# Designing a nanobody against a Clostridium ubiquitin-like protein

The target is a ubiquitin-like domain-containing protein from Clostridium.

Target sequence: MNKVNNIIVTVRIKDKNRQADFDLPLDESLENVMNIVYPSLLQVNSVEEEMLKNKQFYINGKGLDKASTLRDNAIWDGSILEIY

Starting nanobody, numbered sequentially rather than by an antibody scheme: EVQLVESGGGLVQPGGSLRLSCAASGFTFSDNYMSWVRQAPGKGLEWIGRIDDDGDTKYNPSLKSLVTISRDNSKNTLYLQMNSLRAEDTATYYCAKAVAYYGGGFVIRLFDYWGQGTTVTVSS

All structures and binding changes here are computed predictions, not laboratory observations.

1. Lys58→Gln and Arg109→Lys in the binder: keep or toss? Prediction: Either; binding is about the same, so the starting design stays. In the binder's CDR3 loop, Arg109 holds target Asp23 through a backbone-to-backbone hydrogen bond and a salt bridge. Lysine keeps only the backbone bond, which suggests the salt bridge adds little. Binder position 58, in CDR2, makes no steady contact before or after.

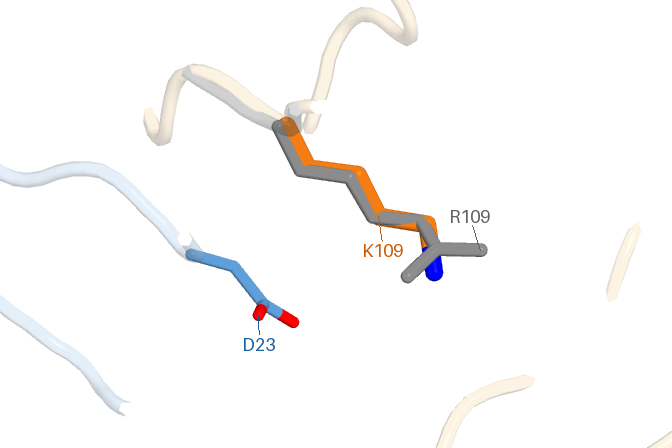
Arg109→Lys beside target Asp23, with the old side chain in gray, the new one in orange and the target in blue. The close-ups each come from a single predicted structure, whose polar contacts are dashed; the description keeps to bonds found in a majority of the models.

2. What do Gly103→Ile and Arg109→Tyr mean for binding? Prediction: Reduced binding, and both are dropped. Binder Gly103 grazes target Ile36 and Arg109 bonds to target Asp23, but the variant cannot be placed reliably on the target. With no new contacts to inspect, either bulky replacement could be responsible.

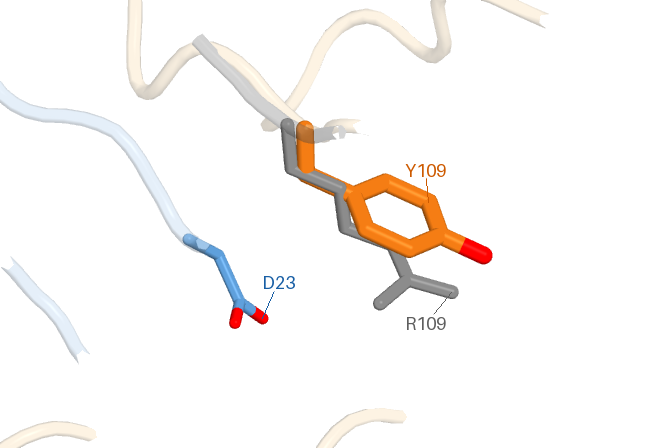
Arg109→Tyr beside target Asp23.

3. How would Ala98→Leu and Arg109→Gly change the interaction? Prediction: They would strengthen it greatly, making this the best design so far. Glycine gives up the salt bridge to target Asp23, but keeps the backbone pairing and adds a further hydrogen bond from its backbone to that residue. Binder Leu98 brushes the same aspartate, where alanine had no steady contact, and binder Lys58 now rests against target Lys3. Glycine's flexibility may let the loop sit more snugly along the target strand, though the two changes cannot be credited separately.

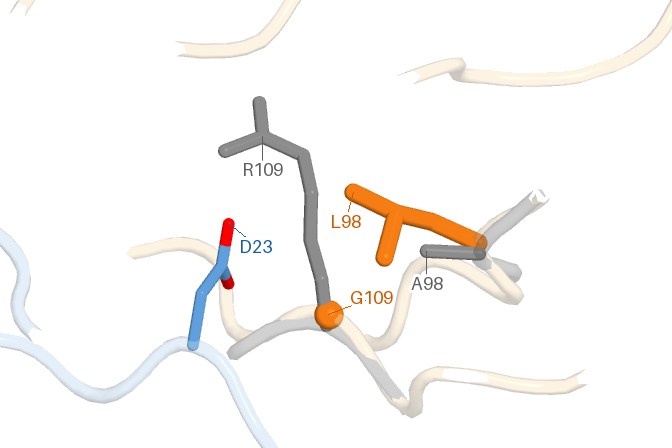
Arg109→Gly and Ala98→Leu around target Asp23.

4. Would Ala100→Pro and Phe106→Tyr be worth keeping? Prediction: No, binding declines sharply. Binder Phe106 lies against target Pro25, Glu28, Asn32 and Ile36, while tyrosine retains only Pro25 and Ile36. The binder also shifts on the target, and its Lys58 leaves target Lys3. Binder position 100 has no steady contact in either form, so any effect of proline is probably indirect, through the shape of the loop.

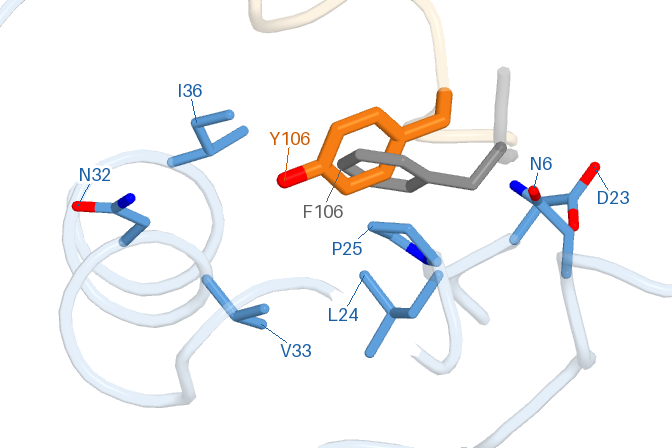
Phe106→Tyr near target Pro25, Asn32 and Ile36, with the old binder overlaid on the new pose.

5. How do Phe106→Tyr and Val107→Thr affect the bound state? Prediction: It is stabilised, and both changes join the best design so far. This time binder Tyr106 keeps target Glu28 as well as Pro25 and Ile36, losing only Asn32. Binder Thr107 makes the same backbone hydrogen bond to target Asn6 as valine. Each change introduces a hydroxyl while roughly preserving shape, which may suit these polar neighbours, but the contacts do not explain the gain.

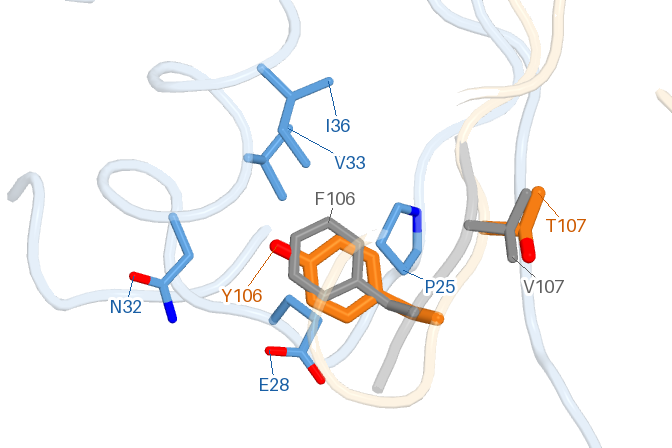
Phe106→Tyr and Val107→Thr with target Pro25, Glu28, Asn32 and Ile36.

6. Gly103→Arg and Leu110→Gln: keep or toss? Prediction: Toss; binding worsens. Binder Gln110 keeps leucine's contact with target Phe22, reaches Ala20 and hydrogen-bonds to Ser40, as binder Tyr101 now does too. Binder Arg103 leans on target Ile36, which glycine only grazed. Elsewhere, however, binder framework residues Leu45 and Trp47 lose their respective hydrogen bonds to target Gly78 and Asp23, and binder Ile108 parts from target Val37. Those losses seem to outweigh the local gains.

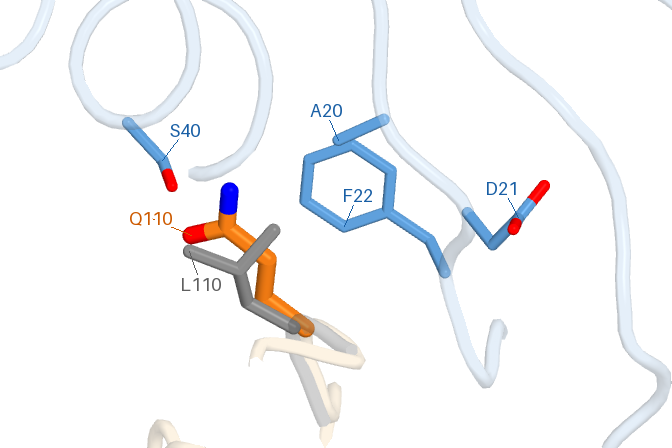
Leu110→Gln among target Ala20, Asp21, Phe22 and Ser40.

7. What is the consequence of Lys58→Ile and Tyr106→His? Prediction: Essentially unaltered binding, so the step 5 design stays. Binder position 58 touches target Val4 with either side chain. Histidine gains a hydrogen bond to target Glu28 but gives up tyrosine's packing against Pro25 and Ile36. Binder Arg50 and Leu110 add packing against target Asp23 and Ala20, while binder Leu45, Trp47 and Thr107 lose hydrogen bonds. The trades appear to cancel.

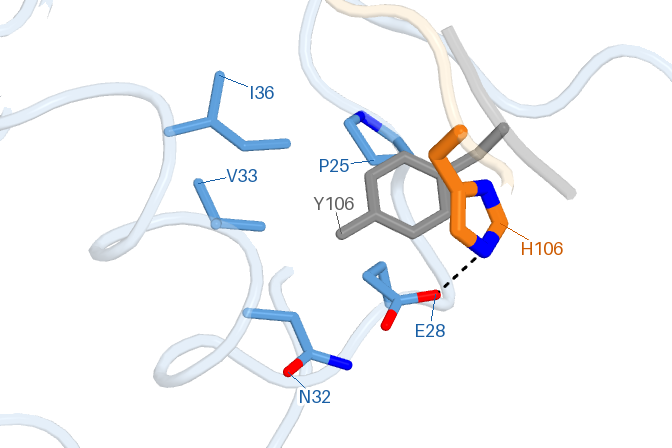
Tyr106→His near target Pro25, Glu28 and Ile36.

8. How would Leu98→His and Phe111→His change the interaction? Prediction: They would weaken it severely, and neither is kept. Binder Leu98 only skims target Asp23, but Phe111 nestles against target Ile8, Asp21, Phe22 and Asp23 and pairs its backbone with Asp21. The variant has no dependable bound structure. A smaller, more polar ring at 111 plausibly covers those strands poorly, although His98 may contribute.

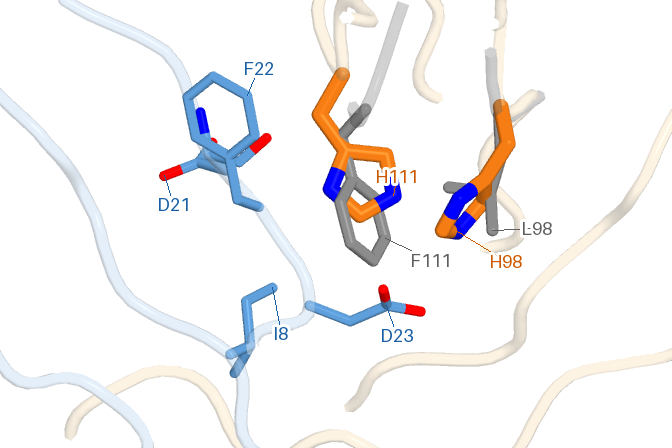
Phe111→His and Leu98→His overlaid on the earlier pose, with target Ile8, Asp21, Phe22 and Asp23.

9. Would Tyr106→Arg and Ile108→Val be worth adopting? Prediction: No, binding falls a long way. Arginine forms a salt bridge with target Glu28 but abandons Pro25 and Ile36. Binder Ile108 fills a hydrophobic patch of target Leu24, Pro25, Val33, Ile36 and Val37, whereas the shorter valine reaches Phe22, Leu24 and Ile36. Binder Leu45 and Thr107 also lose their backbone hydrogen bonds. A new charge pair apparently cannot make up for so much lost contact.

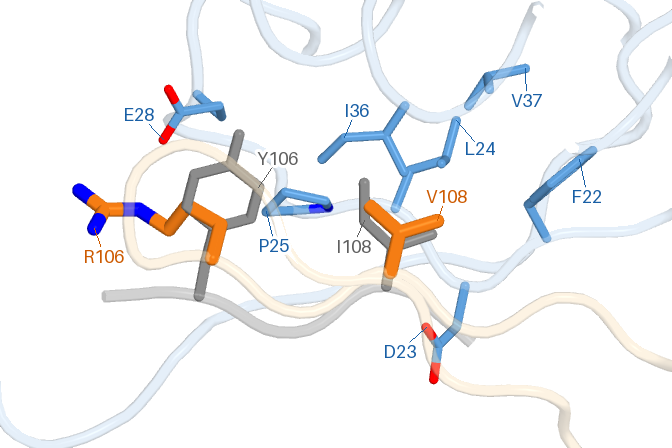
Ile108→Val and Tyr106→Arg with target Phe22, Leu24, Pro25, Glu28, Ile36 and Val37.

10. What is the impact of Arg50→Ser and Tyr106→Asn on the bound state? Prediction: It is strongly destabilised, so both are discarded. In the best design so far, Arg50 in CDR2 forms a salt bridge with target Asp23, and Tyr106 covers target Pro25, Glu28 and Ile36. The variant's placement is uncertain, but serine lacks the charge and asparagine lacks the ring, so either loss could matter.

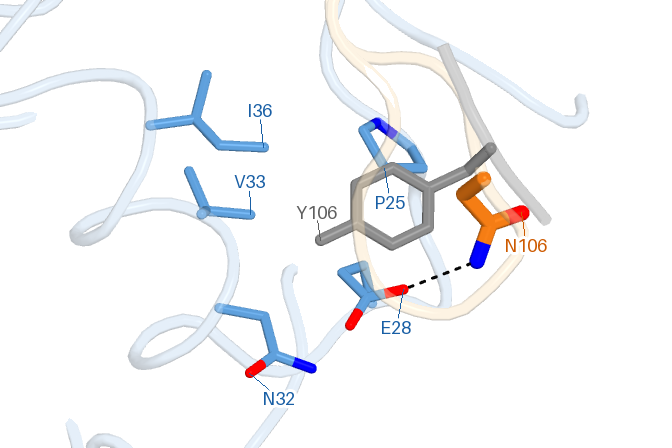
Tyr106→Asn near target Pro25, Glu28 and Ile36.

11. Gly103→Phe and Gly109→Leu: keep or toss? Prediction: Toss; binding is much worse. Binder Gly103 lightly touches target Ile36 and Gly109 bonds to target Asp23 through its backbone, and no convincing complex emerges once they are replaced. Losing both glycines may restrict the shapes the loop can take. Bulk at 109 is unlikely to be the whole story, since arginine and lysine both supported the backbone pairing.

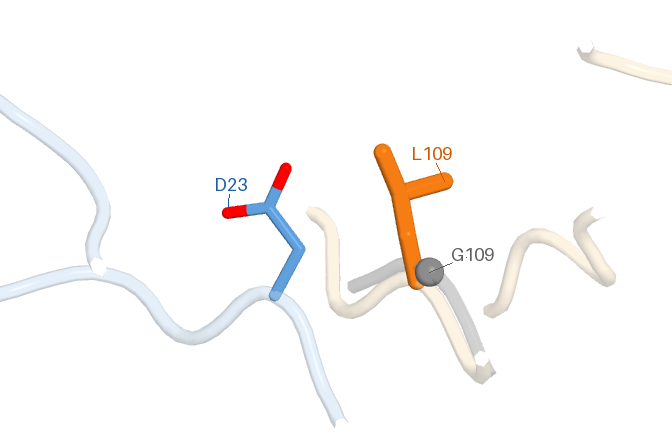
Gly109→Leu beside target Asp23.

12. What do Tyr106→Asp and Ile108→Thr mean for binding? Prediction: Greatly reduced binding, and the step 5 design stands. The original binder residues together cover the hydrophobic surface formed by target Leu24, Pro25, Val33, Ile36 and Val37. The variant has no trustworthy pose, but chemistry suggests two problems: threonine brings a hydroxyl to an oily patch, and aspartate may repel target Glu28.

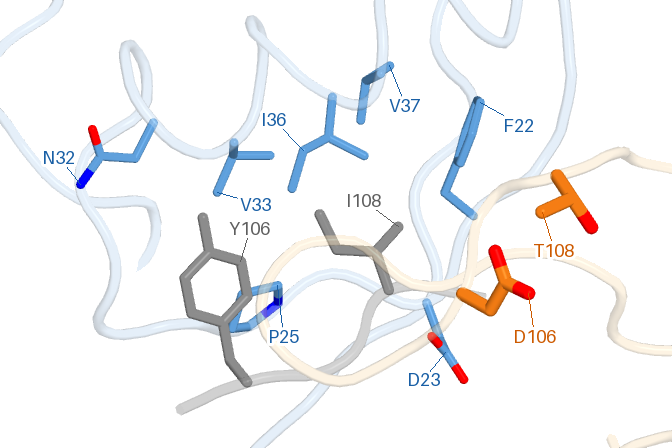
Ile108→Thr and Tyr106→Asp overlaid on the earlier pose, near target Pro25, Val33, Ile36 and Val37.

13. How would Arg50→Asn and Phe111→Tyr change the interaction? Prediction: They would weaken it, so neither carries forward. Binder Tyr111 preserves all of phenylalanine's contacts, while Asn50 loses the salt bridge to target Asp23. In the binder framework, Trp47 trades target Asn6 and Ile8 for Lys3, and Leu45 loses its bond to target Gly78. The missing arginine is the more visible suspect, though the added hydroxyl could also disturb the framework's fit.

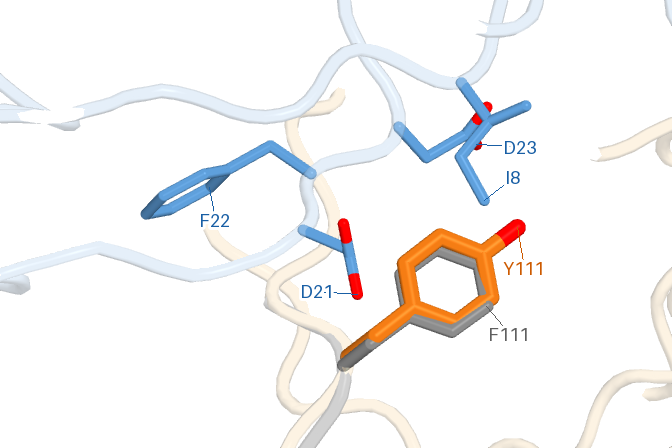
Phe111→Tyr among target Ile8, Asp21, Phe22 and Asp23.

14. Would Ala100→Pro and Asp112→Glu be worth keeping? Prediction: Yes, binding improves, and this becomes the best design so far. Neither binder position contacts the target steadily, before or after. The only addition is binder Pro61 against target Asn5, so the contacts explain little; a change in loop shape is one possibility. Pro100 and Tyr106, the pair that fared badly in step 4, now coexist, suggesting that their effect depends on the surrounding sequence.

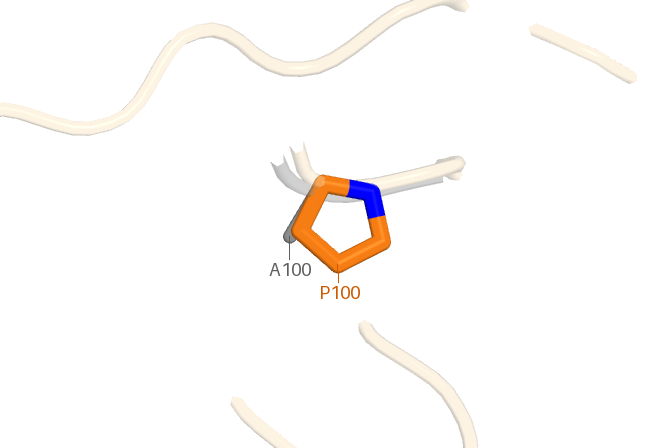
Ala100→Pro, with no target residue close enough to be drawn.

15. How do Tyr101→Phe and Thr107→Tyr affect the bound state? Prediction: It is destabilised, and both are dropped. Binder Phe101 still lies against target Ile36 and Ser40. Binder Tyr107 keeps the backbone bond to target Asn6 and adds packing against Asp23. Yet binder Trp47 loses its hydrogen bond to that aspartate and its contacts with target Asn6 and Ile7. The large ring at 107 may be crowding the framework away.

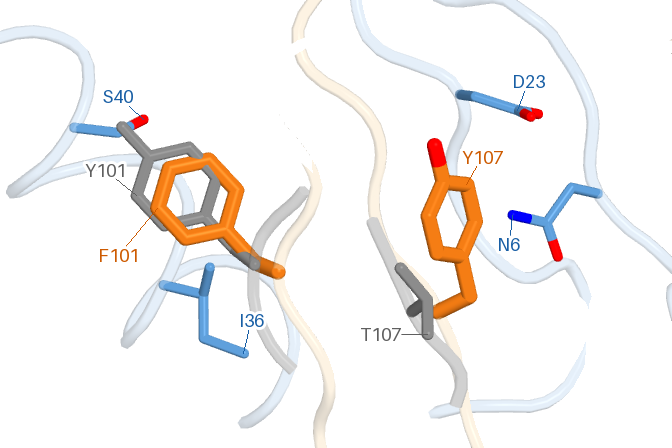
Thr107→Tyr and Tyr101→Phe with target Asn6, Asp23, Ile36 and Ser40.

16. Ile108→Leu and Gly109→Ser: keep or toss? Prediction: Toss; binding worsens dramatically. Binder Ile108 spans target Phe22, Leu24, Pro25, Val33, Ile36 and Val37, right beside Gly109's backbone bonds to target Asp23. The variant cannot be positioned with confidence. Leucine merely moves a branch and serine adds only a small side chain, so this stretch appears very sensitive to shape, although either change could dominate.

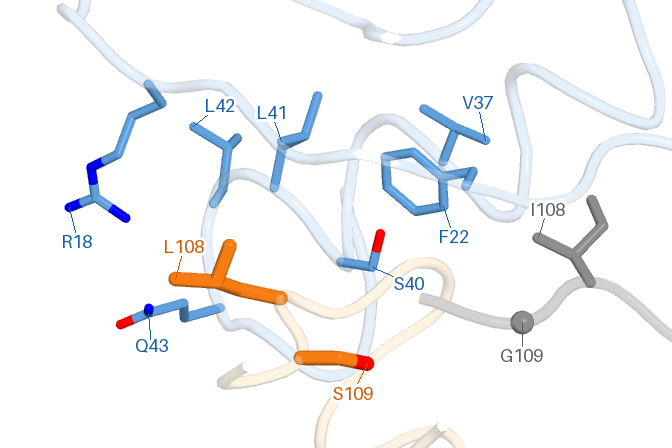
Ile108→Leu and Gly109→Ser overlaid on the earlier pose, near target Phe22, Val37, Ser40 and Leu41.

17. What is the consequence of Gly109→Pro and Phe111→Glu? Prediction: Much reduced binding, so the step 14 design stays. Binder Gly109 and Phe111 pair their backbones with target Asp23 and Asp21, and the variant yields no reliable arrangement. Proline has no backbone NH to donate, which could disrupt that pairing. Glutamate would replace a well-packed ring with a negative charge near both aspartates.

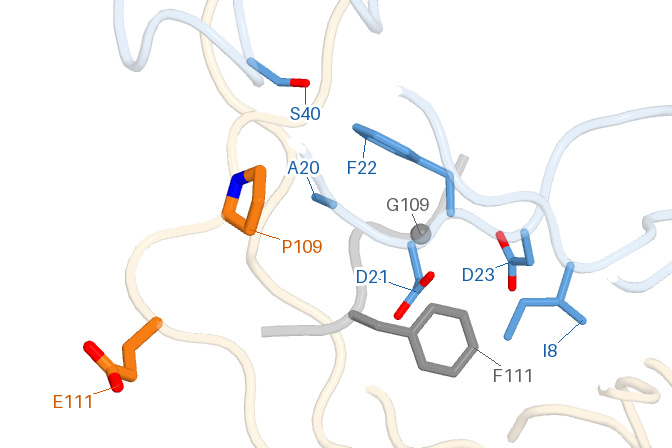
Phe111→Glu and Gly109→Pro overlaid on the earlier pose, near target Ile8, Asp21, Phe22 and Asp23.

18. How would Tyr106→Met and Thr107→Asn change the interaction? Prediction: They would weaken it greatly, and neither is kept. Methionine retains target Glu28 and Ile36 and gains Asn32 and Val33 on the helix, but leaves Pro25. Binder Asn107 keeps the backbone bond to target Asn6, while binder Ile108 loses target Phe22. A flexible chain may brace the loop less well than a ring, though these modest differences do not fully explain so large a drop.

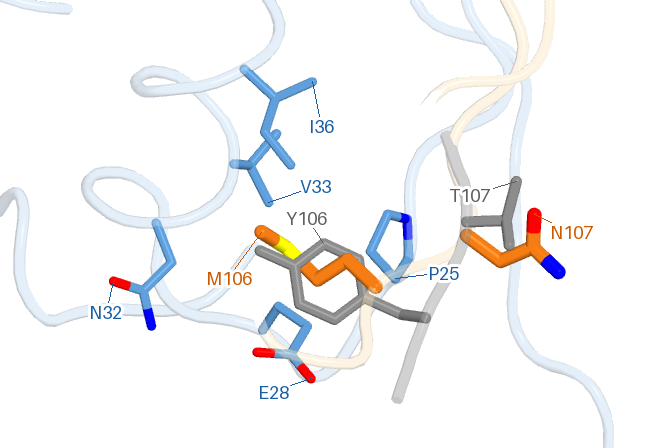
Tyr106→Met and Thr107→Asn with target Pro25, Glu28, Asn32, Val33 and Ile36.

The best design overall comes from step 14 and carries Ala98→Leu, Ala100→Pro, Phe106→Tyr, Val107→Thr, Arg109→Gly and Asp112→Glu. It is predicted to bind far better than the starting nanobody, with a confidently modelled interface.

Final sequence: EVQLVESGGGLVQPGGSLRLSCAASGFTFSDNYMSWVRQAPGKGLEWIGRIDDDGDTKYNPSLKSLVTISRDNSKNTLYLQMNSLRAEDTATYYCAKLVPYYGGGYTIGLFEYWGQGTTVTVSS

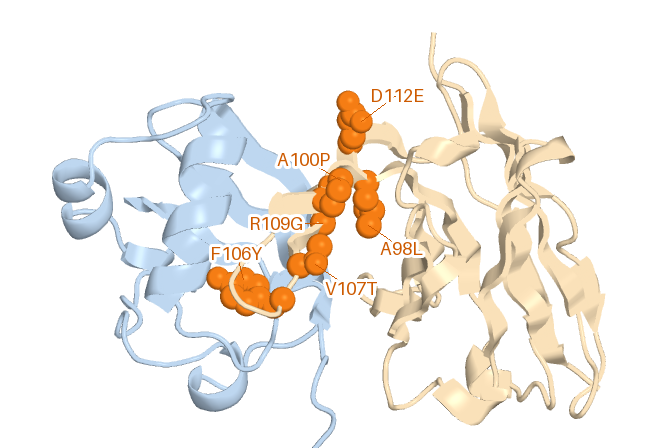
The final complex, with the target in pale blue, the binder in pale orange and the side chains that differ from the start as orange spheres.

So what does this target want? The predictions favor a CDR3 that pairs its backbone with the target strand at Asp21 and Asp23 while covering the hydrophobic surfaces nearby. On the binder, that means isoleucine at 108 for the patch between strand and helix, glycine at 109 for the backbone bonds, leucine at 110 against target Phe22, and phenylalanine at 111 against target Ile8. They also favor aromatic rings at binder positions 101 and 106, beside the helix, and a compact residue such as threonine at 107.

Outside CDR3, the predictions favor keeping binder Arg50 paired with target Asp23, and the framework's Val37, Leu45, Trp47 and Trp114 gathered around target Ile8. Because the changes come in pairs, individual blame is tentative, but the models argue against reshaping binder positions 108 and 109, removing the ring at 106, or putting histidine or glutamate at 111. They also show no benefit from new local contacts that come at the expense of the framework's hold on the target.